Side-chain changes in a minibinder for an HK97 gp10 family phage protein

The target, an HK97 gp10 family phage protein from Pseudodesulfovibrio senegalensis (possibly one domain of it): MHLGDNIMKMTTDINKALKQLNKAQRATERQLKKAMTKAAMQFEAESVKRSPIDEGHLQSSHRHKVEQNGSDTTAIVYIPTNSPASDYAIYMHEGTYTLGPTSLQKQGSVGVRVGKKYMERALLEEEDKIIATIVRELKRNLK

The starting binder, 80 residues long: MTEEDLKRVFELIEDVMKKYNARIIRLYAKMPDGTFPVYLAVLYNGKFYFFDPEDADSPEEAAKAVIENFEEVVKEVEEE

The predicted pose of the binder on its target:
């Protein structure tokens, strides 16, 4: 066994390990983005389900996004501040009001309470299922 | 806990998570007038670890609790 052979093997092994680490890191970031996007879509759907309804403007104002910055992956479900529905969205989330007939019918159909704190309740009440979605999506591609 | 407090918690834990090659995962709501509670999880060693700093008196105490609990996870992983 020659010293040069050991040095070349060590160099090759180091380069291979660095390439595998970089490949795994890129795959993890892509997989995290996909998983968190599905989680955000699920959270958004549950908030929409719990939202009061008139003409559908509150429901259609829901958005989601996923941002990655360094080692941080953040999923956000939101209603844009520049949405025509933004003041209505705040009032329907925080305010006190009586459900109209369309919202009462929706409540009966969807099987969850429609109204106040619709987005907050979506996260809190569906927490385990949303987490399970993230775990399931990441397990598809983890070694 | 306010949005600014939550940002402070994340700033305080970031270096520790980077040290261990852990990934911070956040899921939160954002209404036009503010944000709602953040769900904090860390992906470390191929697993999720969930942390709940709700009862801390300050973002500094919350971050300390998260770091302490996470470092216990690291110790357990290293012992296996």
């Amino acid at each position: 066994m020659h010293l040069g052979d050991n040095i070349m093997k060590m160099t090759t092994d180091i380069n291979k390990a660095l390439k595998q680490l970089n490949k795994a890191q890129r795959a993890t970031e892509r997989q995290l983005k996909k998983a968190m996007t599905k989680a955000a879509m699920q959270f958004e759907a549950e908030s929409v389900k719990r939202s009061p309804i008139d003409e559908g403007h509150l429901q259609s104002s829901h958005r989601h996004k996923v941002e990655q910055n360094g080692s941080d992956t953040t999923a956000i479900v939101y209603i844009p501040t520049n949405s025509p529905a933004s003041d209505y969205a705040i009032y329907m989330h925080e305010g006190t009001y009586t459900l109209g007939p369309t919202s009462l019918q929706k409540q009966g159909s969807v099987g969850v309470r429609v109204g106040k704190k619709y987005m907050e309740r979506a996260l809190l009440e569906e927490e385990d299922k949303i987490i399970a979605t993230i775990v399931r999506e990441l397990k598809r591609n983890l070694k | 806990m306010t949005e600014e407090d939550l940002k402070r918690v994340f700033e305080l834990i970031e270096d520790v998570m980077k040290k261990y090659n852990a990934r911070i995962i956040r899921l939160y709501a954002k209404m036009p007038d503010g944000t709602f509670p953040v769900y904090l999880a860390v992906l470390y060693n191929g697993k999720f670890y969930f942390f709940d700093p709700e009862d801390a008196d300050s973002p500094e105490e919350a971050a300390k609790a998260v770091i302490e609990n996470f470092e216990e996870v690291v110790k357990e992983v290293e012992e296996e």

Every structure and outcome described here came from computation, and none was measured.

In the starting model, the binder's first strand lay along the target strand around T73 to V77, joined to it by backbone hydrogen bonds. Side chains from this binder strand reached the target's helices at E29, L32, M36 and F43. The following binder loop lay against target I90 and H93, while the second and third strands met the target helix running through E127, I131 and L138. Each variant was made from the best design so far, called the current lead, and compared with it.

The variant with R26Q and L27E was predicted to bind far less favorably than the starting design. Both changes lay in the binder's first strand, where R26 had formed a salt bridge with target D72 and L27 had rested on target F43, A75 and L123. The variant could not be docked with confidence. Burying a carboxylate among nonpolar groups is costly, which makes L27E a plausible cause, but the changes were not tested separately.

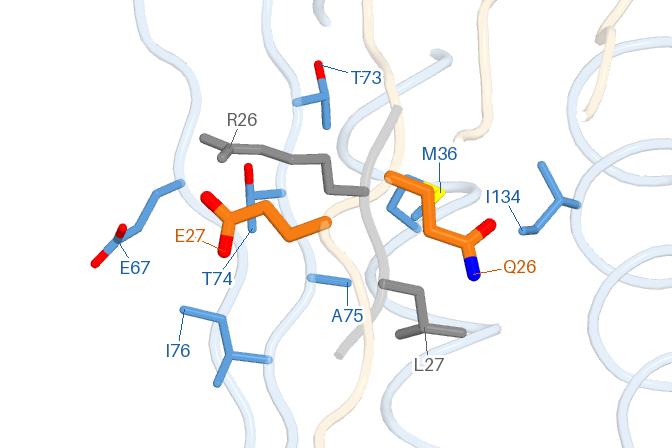
L27E and R26Q laid onto the earlier pose near target M36, T74 and A75, with old side chains gray, new ones orange and target residues blue. Only one of the repeated predictions is pictured each time, with dashes for its possible hydrogen bonds; the description keeps to bonds found in a majority of the models.

R26M together with F50T greatly hurt predicted binding, again leaving no reliable model of the complex. Methionine could not keep the arginine's salt bridge to target D72, and threonine offered much less nonpolar surface than the third-strand phenylalanine that had covered target I131. Either loss could have mattered.

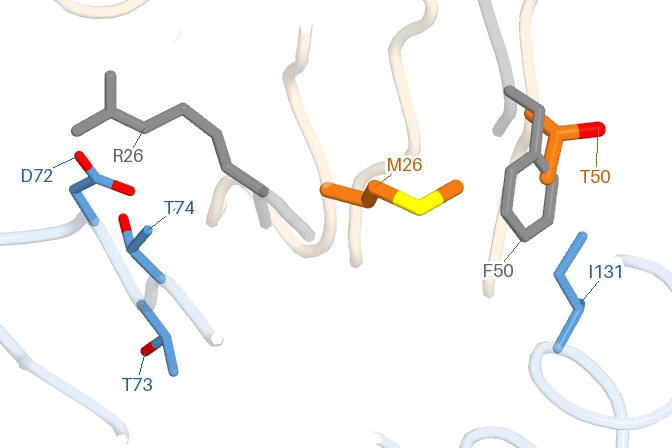
R26M and F50T laid onto the earlier pose, with target D72, T74 and I131.

Predicted affinity improved after I25L and R26N, and this variant became the current lead. Binder L25 touched target L32 and M36, as isoleucine had. N26 gave up the salt bridge but kept the backbone hydrogen bonds to target T73 and A75. In the binder's first helix, F10 now met target D72, and E14 reached target G70 and S71. The shorter side chain at 26 may have let that helix approach, although I25L could also have contributed.

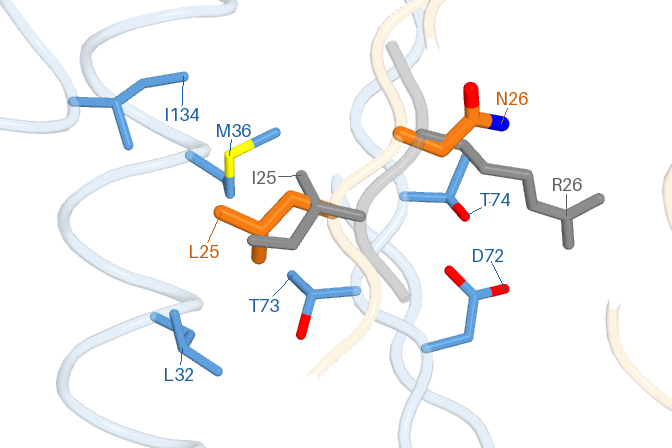
R26N and I25L with target L32, M36, D72 and T74.

In the modelled complex, the F10Y and F50W variant bound less favorably than the current lead. Binder Y10 only grazed target D72 and T74, and binder E14 lost its hold on target G70 and S71. W50 still lay on target I131, so the larger ring found no new partner. The looser contact of the first helix may explain the decline.

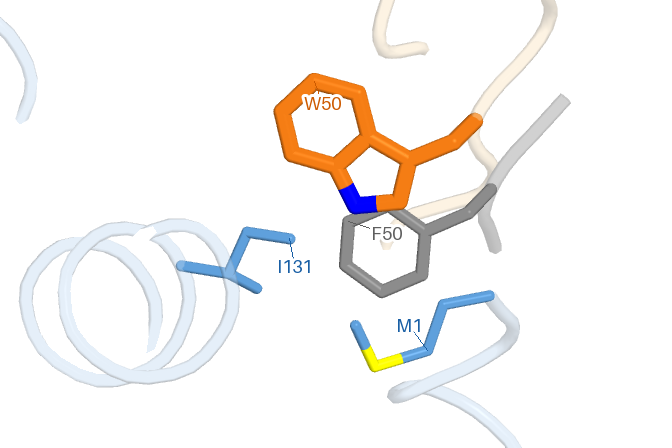
F50W with target M1 and I131.

Combining N26S with M31L was computed to hurt binding greatly, and no dependable pose emerged. Binder N26 had rested on target T74, while M31, in the loop, had fitted against target A89, H93 and M119. Serine offers less surface than asparagine, and branched leucine may not follow the path of a flexible methionine, but neither explanation could be confirmed.

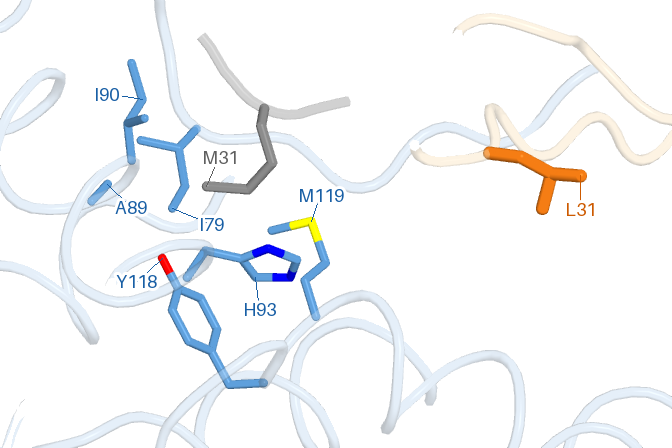
M31L laid onto the earlier pose, with target A89, I90, H93 and M119.

Expected affinity fell sharply after A29E and F48R, with the binder's placement left uncertain. Binder A29 had faced target F43 and M119, and binder F48 had covered target I134, V135 and L138. Each change put a charge against a nonpolar patch, where it would probably lose its surrounding water without gaining a partner.

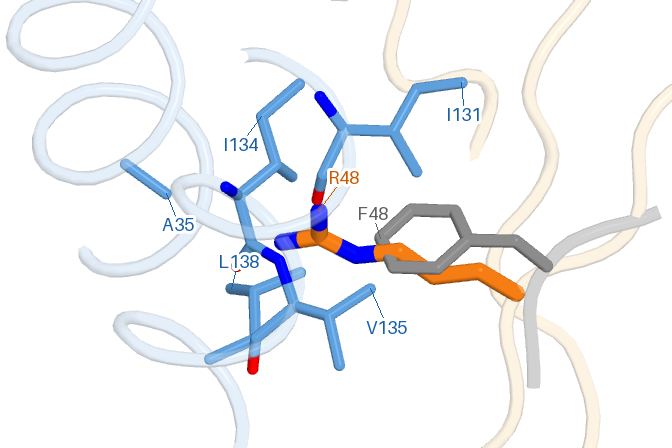
F48R laid onto the earlier pose, with target I134, V135 and L138.

The K18Q and D33Y variant was predicted to bind about as favorably as the current lead and was not kept. Binder position 18, in the first helix, just brushed target S71 with either side chain. In the loop, Y33 kept the contact with target I90 and added hydrogen bonds to target H93 and E94, while binder P32 left target I79. The extra bonds brought no net gain, perhaps because they replaced bonds to water.

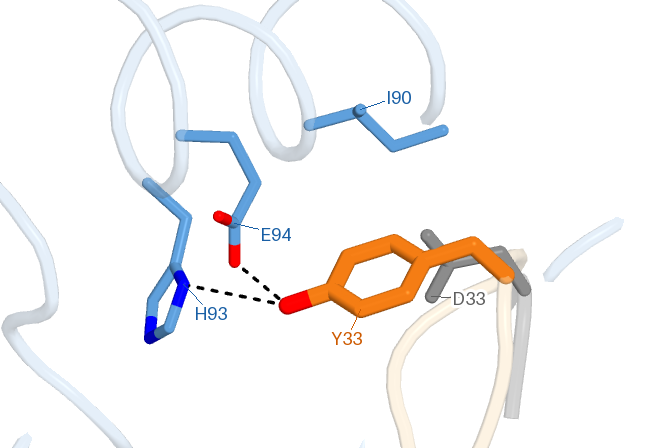
D33Y with target I90, H93 and E94.

N26K on its own hurt predicted binding. The lysine restored a salt bridge to target D72 and kept the strand pairing, but binder F10 lost D72, and binder E14 lost its contacts with target G70 and the S71 backbone. Binder D33 also came close to the similarly charged target E94. A long, positive side chain at 26 seemed to keep the first helix away, as the original arginine may have done.

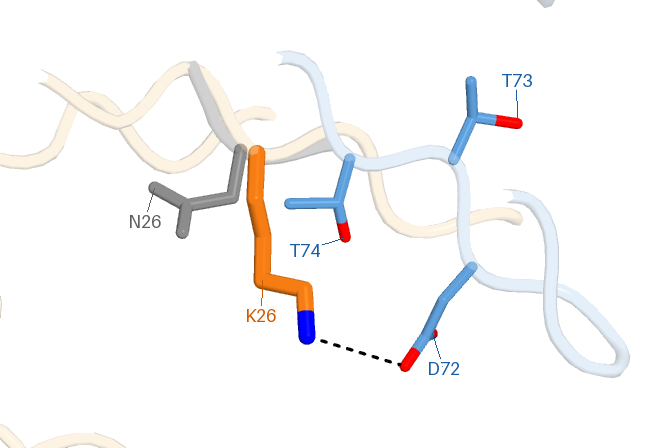
N26K with target D72, T73 and T74, the old binder laid onto the new pose.

After Y39L and F48L, computed affinity improved, and both changes were carried forward. Binder Y39, in the second strand, had by then no lasting target contact, whereas L39 reached target I134. Binder L48 kept only target L138 of the phenylalanine's partners. The binder shifted, bringing its F36 onto target M119 and E120 and its V38 onto target L123. Smaller nonpolar side chains may have let the sheet settle better against the target helices, though the credit belongs to the pair.

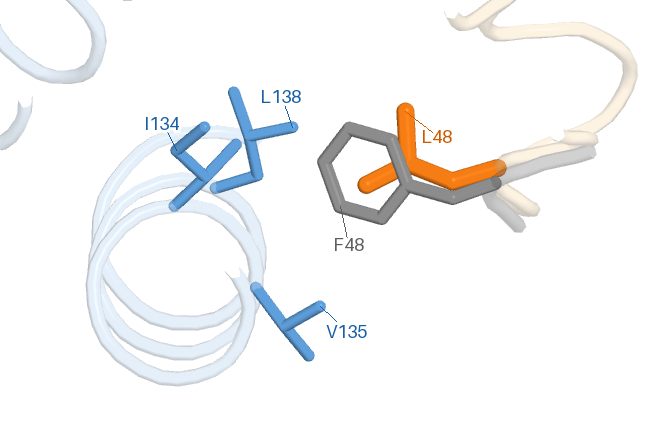
F48L with target I134, V135 and L138.

With E14R, the binder was predicted to bind far more favorably, and this variant became the current lead. The glutamate had touched target G70 and hydrogen-bonded to S71. The arginine instead lay against target D72 and formed a salt bridge with it. As the pose adjusted, binder N26 gained a hydrogen bond to target T74, and binder K30 moved onto target I76 and near K65. Replacing a negative charge near D72 with a positive one probably drove the gain. Unlike lysine at 26, this arginine supplied the charge from the helix itself.

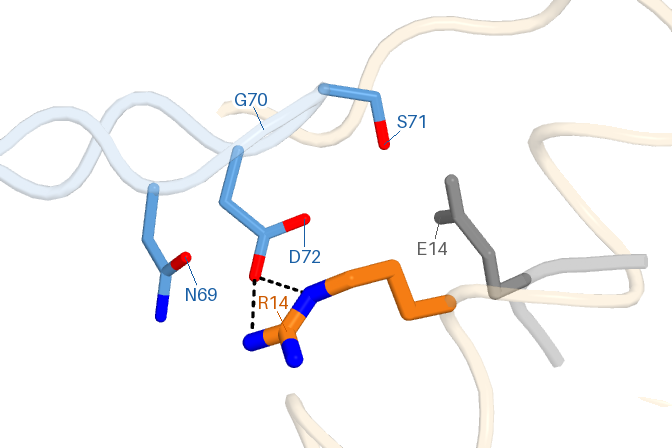
E14R with target G70, S71 and D72.

The pair I24K and K30Q greatly hurt modelled binding. Binder K24, in the first strand, made its own salt bridge with target D72, but binder R14 no longer rested on that residue. Q30 removed the like-charge pairing with target K65 yet lost the contact with target I76. Competition for D72 and poorer packing along the strand may have outweighed these apparent electrostatic benefits.

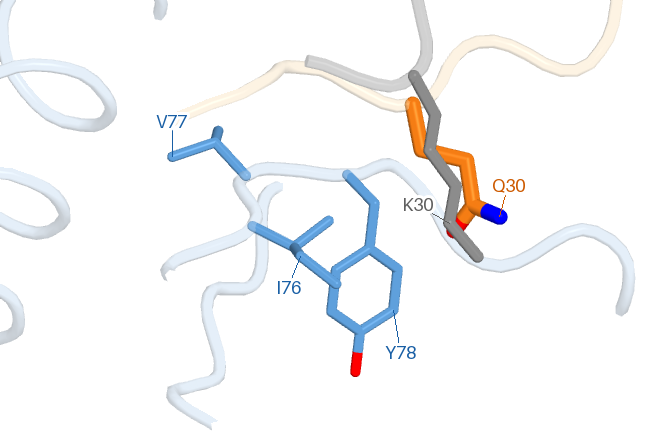
K30Q with target I76, V77 and Y78.

Predicted affinity was reduced after L43M and F50Y. In the binder's second strand, L43 had sat against target L138, whereas methionine made only glancing contacts with that residue and target A24, A27 and L32. Y50 stayed on target I131. The pose moved, and either the looser fit at 43 or a hydroxyl beside a nonpolar surface could have been responsible.

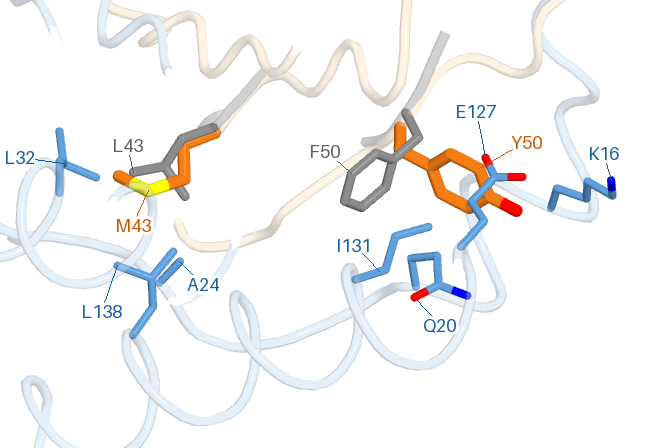
F50Y and L43M with target L32, I131 and L138, the old binder laid onto the new pose.

The F10Y and L39T variant bound less favorably than the current lead in the prediction. Binder position 10 only skimmed target D72 and T74, before and after. Binder L39, which by now rested on target E127, gave way to a threonine that scarcely reached target I130 and I134. The pose shifted, and binder L27 lost target F43. This suggested a need for leucine's reach at 39, although F10Y had also been part of an earlier setback.

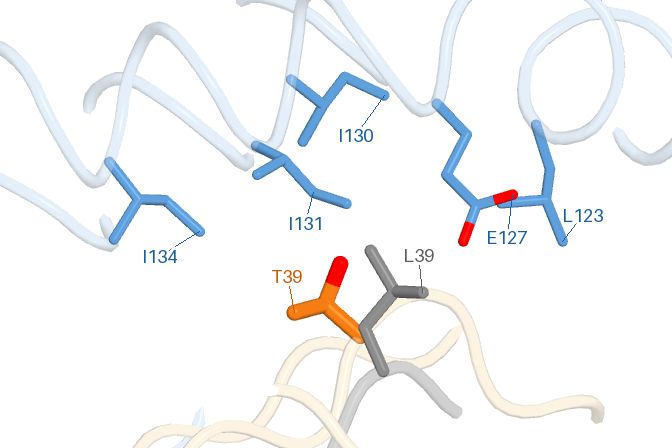
L39T with target E127, I130 and I134.

Making I24V and A29E together was predicted to hurt binding greatly. Binder V24 kept the contacts of the isoleucine. The new glutamate at binder position 29 pressed against target F43 and M119 and hydrogen-bonded to the backbone of target E120, close to that residue's negative charge. Binder R14 also lost its packing on target D72. Burial and repulsion of the glutamate seemed the likelier cause, consistent with the earlier A29E variant, though neither isolated it.

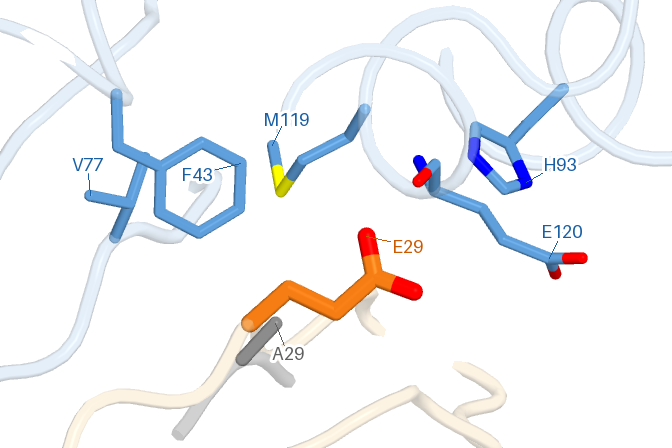
A29E with target F43, M119 and E120.

Computed affinity dropped after L27A and K47R. Binder L27 had spanned target A40, F43 and A75, and alanine reached only A75. In the third strand, binder K47 had lightly touched target T11 and I14, and arginine made no consistent contact. The binder shifted, its R23 finding the backbone of target Q25 and A27, but this apparently did not make up for the emptied nonpolar pocket.

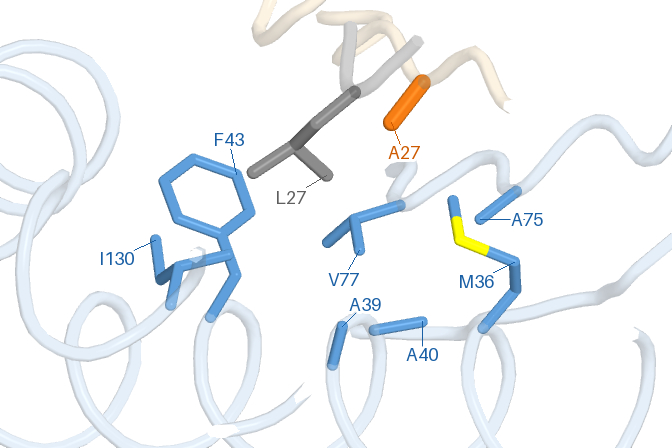
L27A with target A40, F43 and A75.

In the model, the R23F variant bound less favorably than the current lead. Binder R23, early in the first strand, had formed a salt bridge with target E29 while lying on target L32 and S71. Phenylalanine touched all of these and added target Q25 and T28, but it could not pair with the charge. The pose also moved. Broader contact evidently did not replace the salt bridge on this partly polar surface.

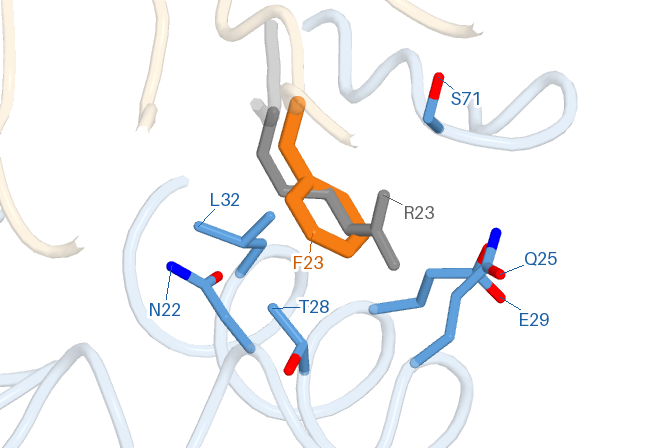
R23F with target Q25, T28, E29 and L32.

L27I with N45D hurt predicted binding. Binder I27 kept target A75 but exchanged target A40 and F43 for M36 and A39 as the pose shifted. Binder position 45, in a loop, was marginal either way, brushing target N15 before and Q25 after. Isoleucine branches nearer the backbone than leucine, so shape may matter at 27 as much as nonpolar character.

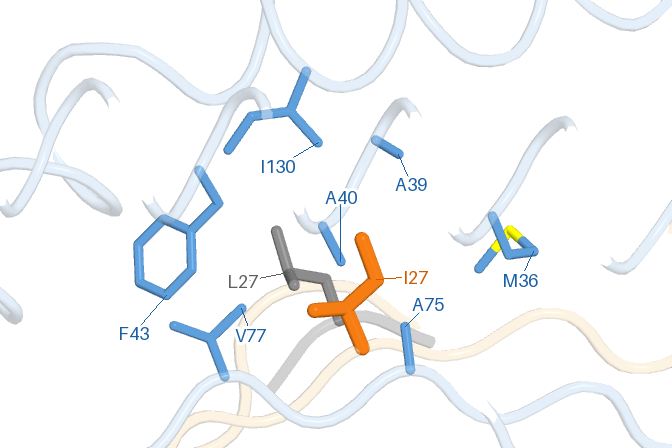
L27I with target M36, A39, A40 and F43.

Predicted affinity was essentially unchanged after N21G and P53I, and the current lead was retained. Both positions lay in binder loops and had no persistent contact with the target before or after, which fitted the neutral result.

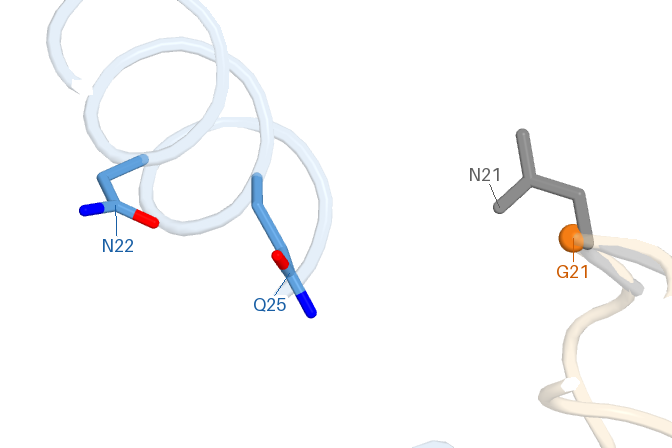
N21G with target N22 and Q25.

The variant carrying R14H and I24Y was predicted to bind far less favorably than the current lead. Binder H14, shorter than arginine and mostly uncharged at neutral pH, lost the salt bridge and all steady contact with target D72. Y24 kept the backbone bonds to target S71 and T73 and still touched D72. In the shifted pose, binder L27 left target F43 and binder L39 left target E127. The lost salt bridge was the most evident explanation, though the bulky tyrosine may have added to the damage.

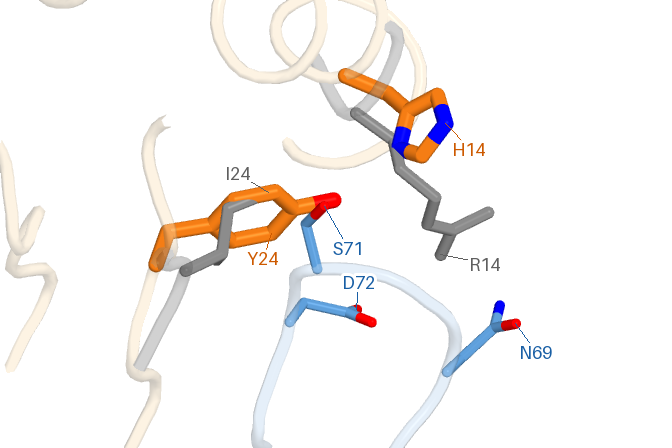
I24Y and R14H with target N69, S71 and D72.

The best design overall carried E14R, I25L, R26N, Y39L and F48L. Its interface was modelled with confidence, and it was predicted to bind far better than the starting design.

Its sequence: MTEEDLKRVFELIRDVMKKYNARILNLYAKMPDGTFPVLLAVLYNGKLYFFDPEDADSPEEAAKAVIENFEEVVKEVEEE

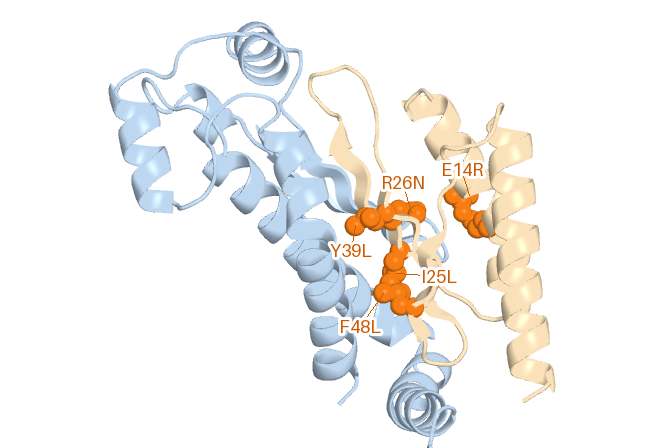
The final complex, with the target pale blue, the binder pale orange and the side chains that differ from the start as orange spheres.

The predictions favored a binder whose first strand paired with the target backbone from S71 to V77, supported by salt bridges from binder R14 to target D72 and from binder R23 to target E29. These two arginines had the clearest evidence, since each position was changed alone. At binder position 26, asparagine beside target T74 did better than lysine, and a positive charge for D72 was best supplied from position 14.

The remaining preferences came from paired changes and were less certain. The models favored leucine at binder position 25 against target L32 and M36, leucine at 27 against target A40, F43 and A75, and a small alanine at 29 against F43. They also favored keeping binder I24 beside target D72, K30 along target I76 and Y78, and M31 against target H93 and M119. Toward the target helix from E127 to L138, they preferred leucines at binder positions 39, 43 and 48 and phenylalanine at 50, although L48 made no clear contact in the final pose.

The predictions disfavored charges facing nonpolar patches at binder positions 27, 29 and 48, extra positive residues crowding target D72, and smaller or differently branched side chains at 27. Additional contacts or hydrogen bonds were not enough in themselves to improve predicted binding.